The target is the low molecular weight protein-tyrosine-phosphatase of Streptomyces coelicolor.

Target sequence: MTYRVCFVCTGNICRSPMAEAVFRARVEDAGLGHLVEADSAGTGGWHEGEGADPRTEAVLADHGYGLDHAARQFQQSWFSRLDLVVALDAGHLRALRRLAPTERDAAKVRLLRSYDPAVAGGDLDVPDPYYGGRDGFEECLEMVEAASTGLLAAVREQVEGRAA

Starting minibinder sequence: MKEENLTPELQKLYNEIDKLGKKIFEMAKKGDGEYSVVELRNIFVEEMWKLVKKYLPDDPKLAHEIAYLVGKKHHEKFEELKKKLN

Predicted structure:
């Protein structure tokens, strides 16, 4: 039985595929690929079936990450199979918790940057890079990488404690 | 793509998105509703893309261009408002 993490933003072409790619790489580097699965989705479905934004792909490739992605809309029924739902901003958090059928499912939704100890007490949103240039996508990657370190530690505690 | 170069059909789509953005921004400024500023910004993006897909279901390049053109100015307004609330 695997620990399942889903990253969620609005369109599932910029922020959440980037988070998925980075986190998956960290899981594999830690030797946890057999215990942890990561994917991503959007609160909206208008890009369903499309690959990630070319700017997301470029930034990931330039930093050595791979991504094989087709956009999907997050479904209420997925809460039962997911262990952790990682929201990219406070709006995603509230929308996903509102969608959750129970309080237990709502508790599975956490902000990505809540796992970055350097942001304690600050703005926990990952800004939407869609309307900016390359710098916005680089900044998004930086935020994702920083948060993924703490996220990996938290997930590792869950899966290694269970597997021991 | 520039606003002054829009065809009449694209101008109609631009105007619909612009009206939508102004309406949702006024809801965010009032702040007395159920939804936060960040949530309303995300709702604008969702509703904008529904309109774009309705008008341009088979032209993703053009859809991206119009979404960038009109979406950017509203994005900037929501970001300014969010900063004032922090």
């Amino acid at each position: 039985m695997t620990y399942r993490v889903c990253f969620v933003c609005t369109g599932n072409i910029c922020r959440s595929p980037m988070a998925e790619a980075v986190f998956r790489a960290r899981v594999e580097d830690a030797g946890l690929g057999h215990l942890v699965e990561a994917d991503s989705a959007g609160t909206g479905g208008w890009h369903e079936g499309e690959g990630a934004d070319p700017r997301t792909e470029a930034v990931l490739a330039d930093h050595g990450y791979g991504l094989d992605h087709a956009a999907r809309q997050f479904q209420q029924s997925w809460f039962s199979r997911l262990d952790l739902v990682v929201a990219l901003d406070a709006g995603h958090l509230r929308a996903l918790r509102r969608l959750a059928p129970t309080e237990r499912d709502a508790a599975k939704v956490r902000l990505l940057r809540s796992y970055d100890p350097a942001v304690a007490g600050g703005d926990l949103d990952v800004p939407d890079p869609y309307y900016g240039g390359r710098d916005g996508f680089e900044e998004c990657l930086e935020m994702v990488e920083a948060a993924s370190t703490g996220l990996l530690a938290a997930v590792r505690e869950q899966v290694e404690g269970r597997a021991a | 793509m520039k606003e002054e170069n829009l065809t009449p059909e694209l101008q109609k789509l631009y105007n619909e998105i612009d009206k939508l953005g102004k309406k949702i921004f006024e809801m965010a400024k009032k702040g007395d509703g159920e939804y936060s500023v960040v949530e309303l910004r995300n709702i604008f993006v969702e509703e904008m893309w529904k309109l774009v897909k309705k008008y341009l279901p088979d032209d993703p390049k053009l859809a991206h261009e119009i979404a960038y053109l009109v979406g950017k100015k509203h994005h900037e307004k929501f970001e300014e408002l969010k900063k004032k609330l922090n």

All structures and binding outcomes described here are computed predictions, and none has been measured.

The first mutant, W49Q/H64L/Y68I, has lower predicted affinity than the starting design. Binder W49, on helix 2, lies against target W46, H47 and Y130; glutamine hydrogen-bonds to H47 but gives up W46. On helix 3, L64 and I68 cannot make the hydrogen bonds that H64 and Y68 form with target Y130 and the Y131 backbone. Lost aromatic packing and hydrogen bonding probably outweigh the contacts gained elsewhere, and the starting design remains the incumbent.

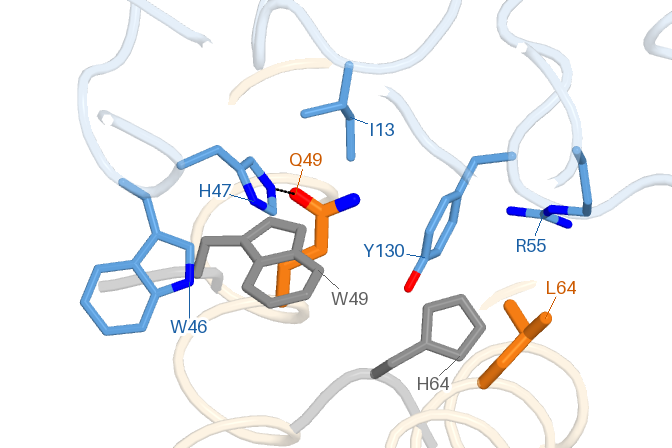
W49Q and H64L near target W46, H47, R55 and Y130, with old side chains gray, new ones orange and target residues blue. Each close-up shows one of several predicted models, with close polar atoms joined by dashes; a bond that most other predictions lack is treated as absent in the text.

E34K/R41E/V45F/W49N gives a large predicted loss. The mutant cannot be placed reliably on the target, so only the old contacts are informative. Binder E34 forms a salt bridge with target R98, as does binder R41 with target D89. Reversing both charges could turn attraction into repulsion, while W49N again removes the broad indole ring.

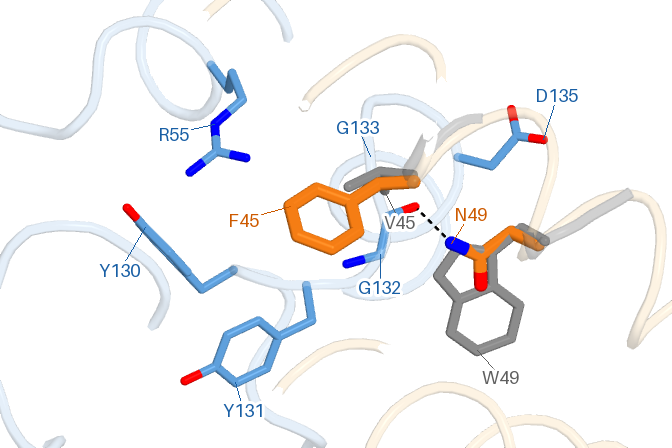
W49N and V45F near target R55, Y130 and Y131, with the incumbent superimposed on the mutant's pose.

With E39W/M48V/K72L, predicted affinity falls sharply. Tryptophan preserves the packing of binder E39 against target G91 and R94 and reaches A95, but forfeits the salt bridges to R94 and R98. Binder E34 also ends up near the like charges of target D123 and D125. L72 still meets target Y131, which M48 only grazed, so poorer charge matching is a plausible cause, although no mutation is isolated.

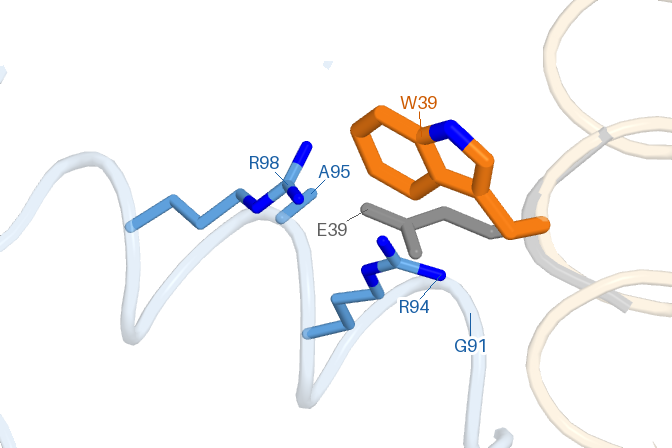
E39W beside target G91, R94, A95 and R98.

E46F/K72Y makes the modelled interaction much weaker. Binder F46 stays against target W46 and makes a backbone hydrogen bond with it, but the glutamate's bond to target T43 is gone. Y72, like the lysine, rests on target Y131. The binder's loop also loses the E34 backbone bond to target R94 and the Y35 contact with R98. The added rings apparently do not compensate.

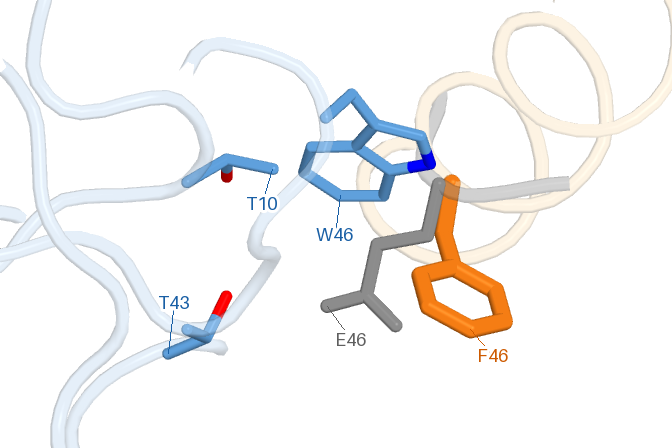
E46F with target T10, T43 and W46.

For V38Q/E39W/N42R/W49Y, predicted affinity is far lower, and no dependable binding mode emerges. All of these mutations alter the contact face of helix 2, where V38 sits against target D89 and G91, N42 hydrogen-bonds to D89, and E39 pairs with R94 and R98. Longer side chains at 38 and 42 may crowd this region just as the E39 salt bridges and the W49 indole disappear.

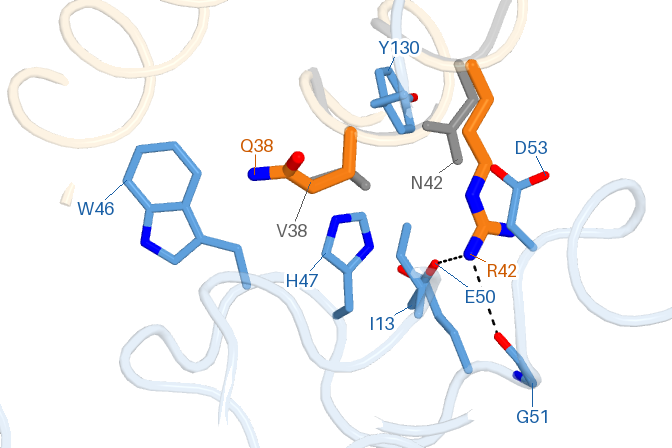
N42R and V38Q near target W46, H47, E50 and D53, with the incumbent overlaid on the mutant's pose.

V38Y/H64Y brings a large predicted loss and leaves the binder's placement uncertain. Tyrosine may be too bulky for the space V38 occupies beside target D89 and G91, or unable to reproduce the hydrogen bond between binder H64 and target Y130. The two effects cannot be separated.

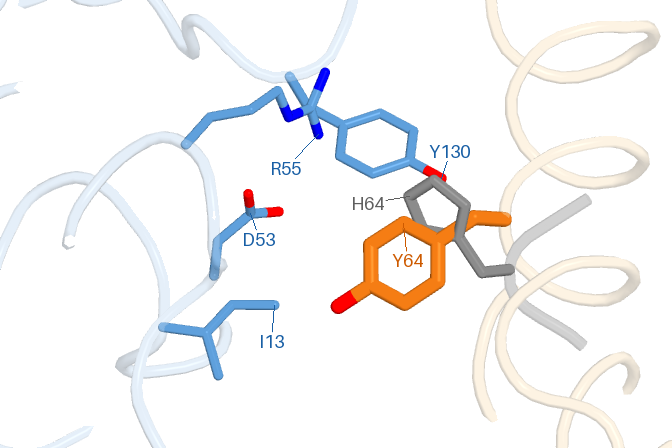
H64Y with target I13, D53, R55 and Y130.

Y35K/I66F/Y68H yields a predicted gain and becomes the incumbent. Binder H68 packs against target Y130, whereas the tyrosine engaged Y131 and its backbone. F66 has no stable contact with the target. K35 replaces packing on target R98 with a nearby like charge, and the backbone bond from binder E34 to target R94 is lost. A better fit at 68 or altered packing within the binder might contribute, but the contacts do not readily explain the gain.

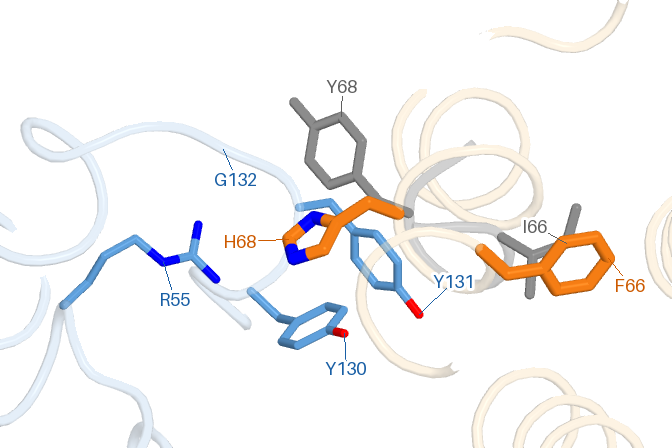
Y68H and I66F with target R55, Y130, Y131 and G132.

V38A/A67V/K82H/N86Y leaves predicted affinity essentially unchanged. Binder residue 38 moves its contact from target D89 to A90, V67 settles against target Y130, and Y86 reaches target G122 and D123. H82 exchanges the lysine's salt bridges to target D123 and D125 for a hydrogen bond to D123, while binder E34 gains interactions with target R94 and R98. Gains and losses may cancel, and the mutations are not carried forward.

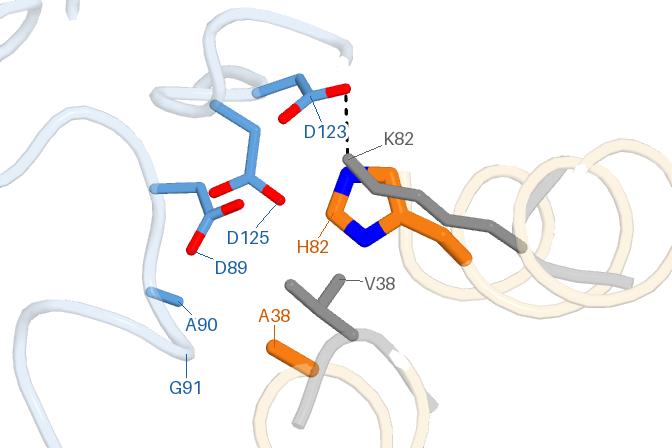
K82H and V38A with target D89, A90, D123 and D125.

With W49F/K82H, the modelled interaction gets much weaker. F49 touches the same target residues as tryptophan, W46, H47 and Y130, but with a smaller ring, and binder K53 loses contact with W46. H82 hydrogen-bonds to target D125 without the lysine's salt bridges. Because the preceding mutant tolerates K82H, suspicion falls on W49F, although the accompanying mutations there could have masked a cost of histidine.

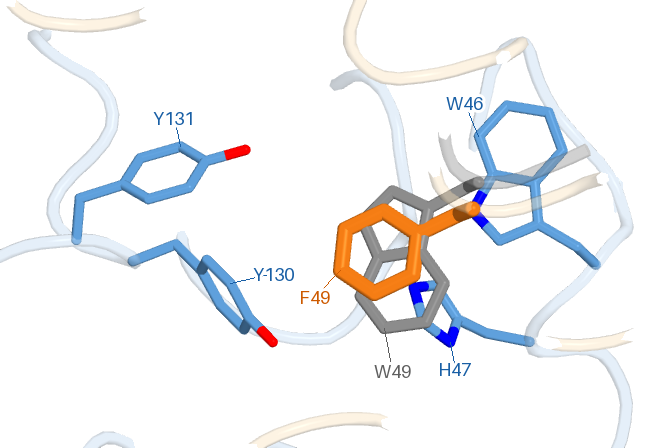
W49F among target W46, H47, Y130 and Y131.

L10Q/D32E/V45T/V70A raises predicted affinity, and all four mutations join the incumbent. Only binder position 45 contacts the target: valine skims T10 and Y131, whereas threonine packs against T10. A similarly sized but more polar side chain may suit this spot. The other mutations could act through the binder's own fold, so V45T cannot take sole credit.

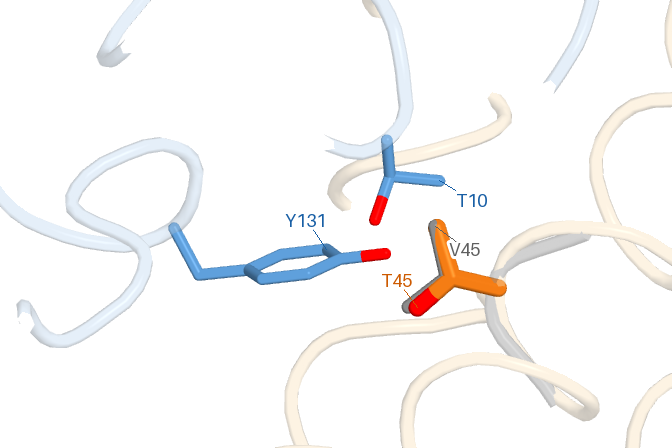
V45T beside target T10 and Y131.

For V38K/H64F/A67I/K72F, predicted affinity falls steeply, and the complex has no reliable geometry. In the incumbent, H64 hydrogen-bonds to target E50 and Y130, which a phenylalanine side chain cannot do. Lysine at binder position 38 might seem a match for target D89, but it is much longer than valine. Added bulk there and near target Y130 and Y131 may prevent a close approach.

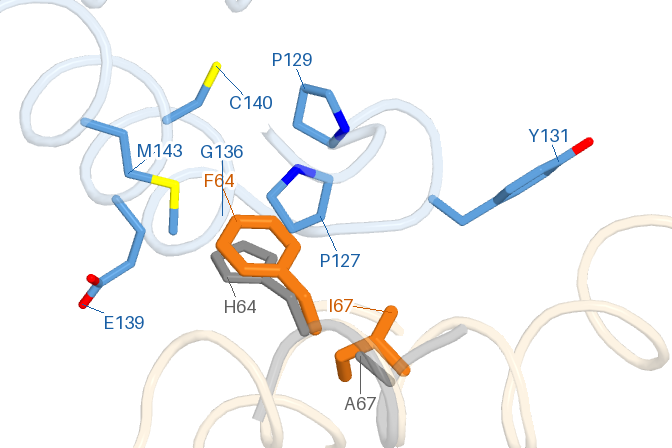
H64F and A67I near target P127, P129 and Y131, with the incumbent superimposed on the mutant's pose.

E16L/A63S produces a slight predicted gain and is carried forward. Neither binder position, on helices 1 and 3 respectively, touches the target consistently before or after mutation. The contacts offer no explanation, and any effect is presumably indirect.

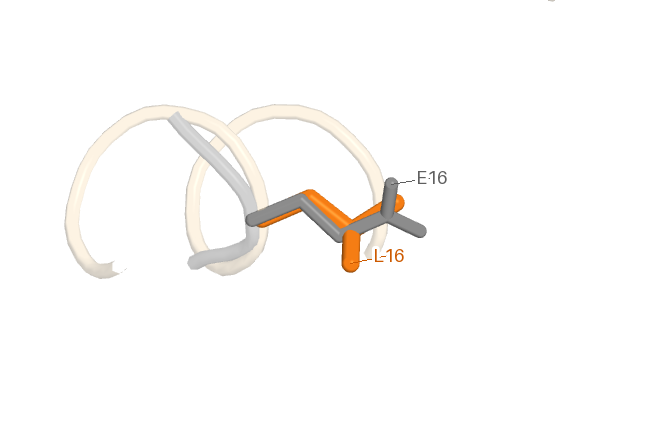
E16L, with no target residue close enough to be drawn.

K53L/H68F/G71R has far lower predicted affinity than the incumbent, with no trustworthy placement. Before mutation, binder K53 leans on target W46, H68 lies against target Y130, and G71 just brushes target Y131. Arginine may not fit where glycine leaves room, though the more hydrophobic residues at 53 and 68 could also be responsible.

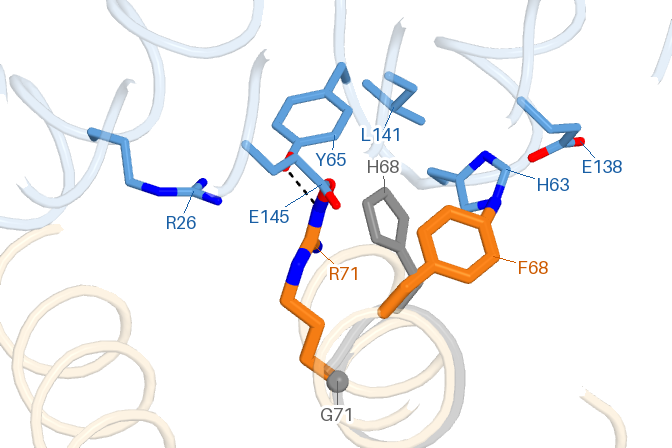
H68F and G71R near target R26, H63, Y65 and E138, with the incumbent overlaid on the mutant's pose.

E39T/H68Y causes a large predicted loss, and its binding mode is unresolved. Threonine is short and neutral, so it cannot replace the salt bridges from binder E39 to target R94 and R98. H68Y replaces the histidine lying on target Y130, but restores a residue that the starting design accommodates. E39T is therefore the likelier cause, consistent with the predicted losses of both E39W mutants, although the reversion may add to it.

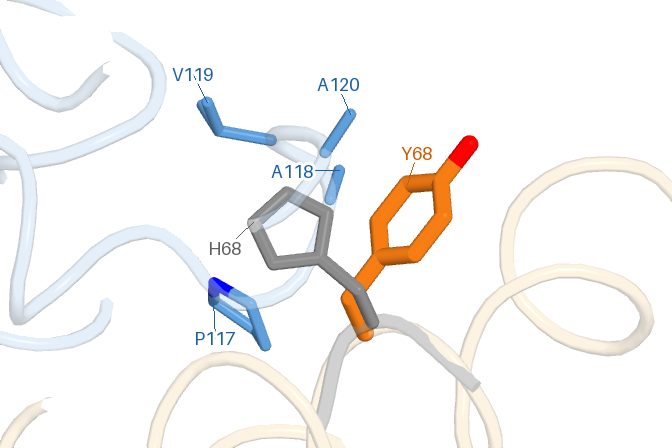
H68Y near target P117, A118, V119 and A120, with the incumbent superimposed on the mutant's pose.

The best design overall is the incumbent carrying L10Q/E16L/D32E/Y35K/V45T/A63S/I66F/Y68H/V70A. Its predicted affinity is far higher than that of the starting design, and its interface is modelled with confidence.

Final sequence: MKEENLTPEQQKLYNLIDKLGKKIFEMAKKGEGEKSVVELRNIFTEEMWKLVKKYLPDDPKLSHEFAHLAGKKHHEKFEELKKKLN

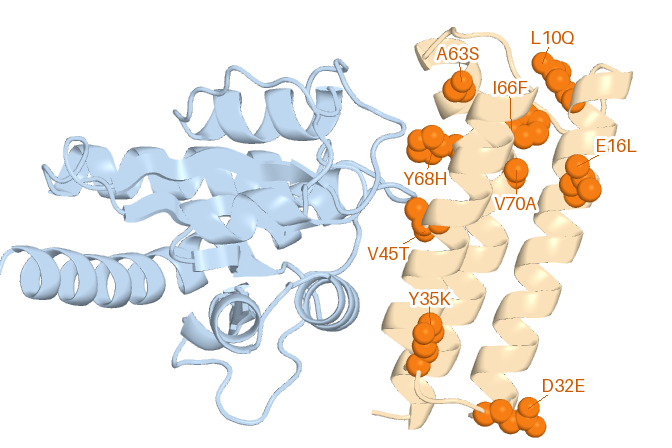
The whole final complex, with the target pale blue, the binder pale orange and side chains that differ from the start as orange spheres.

The predictions favor a binder that matches this target's charged patches and packs against its aromatic loop residues. On helix 2, that means an acidic E39 for target R94 and R98, and a compact V38, basic R41 and hydrogen-bonding N42 around target D89. Further along, a small T45 sits near target T10, E46 bonds to target T43, and the large W49 ring covers target W46 and H47, with K53 also against W46. On helix 3, the favored arrangement has H64 bonding to target E50 and Y130, H68 against Y130, K72 and H75 against target Y131, and a basic K82 facing target D123 and D125.

The predictions disfavor mutants that remove the charge at binder position 39, shrink W49, enlarge V38 or G71, or replace E46, H64 or K72 with more hydrophobic residues. Since mutations always come in groups, these preferences are inferences. Every predicted gain preserves the side chains at 39, 41, 42, 46, 49 and 64, and instead changes neighbouring interface positions or residues that do not touch the target.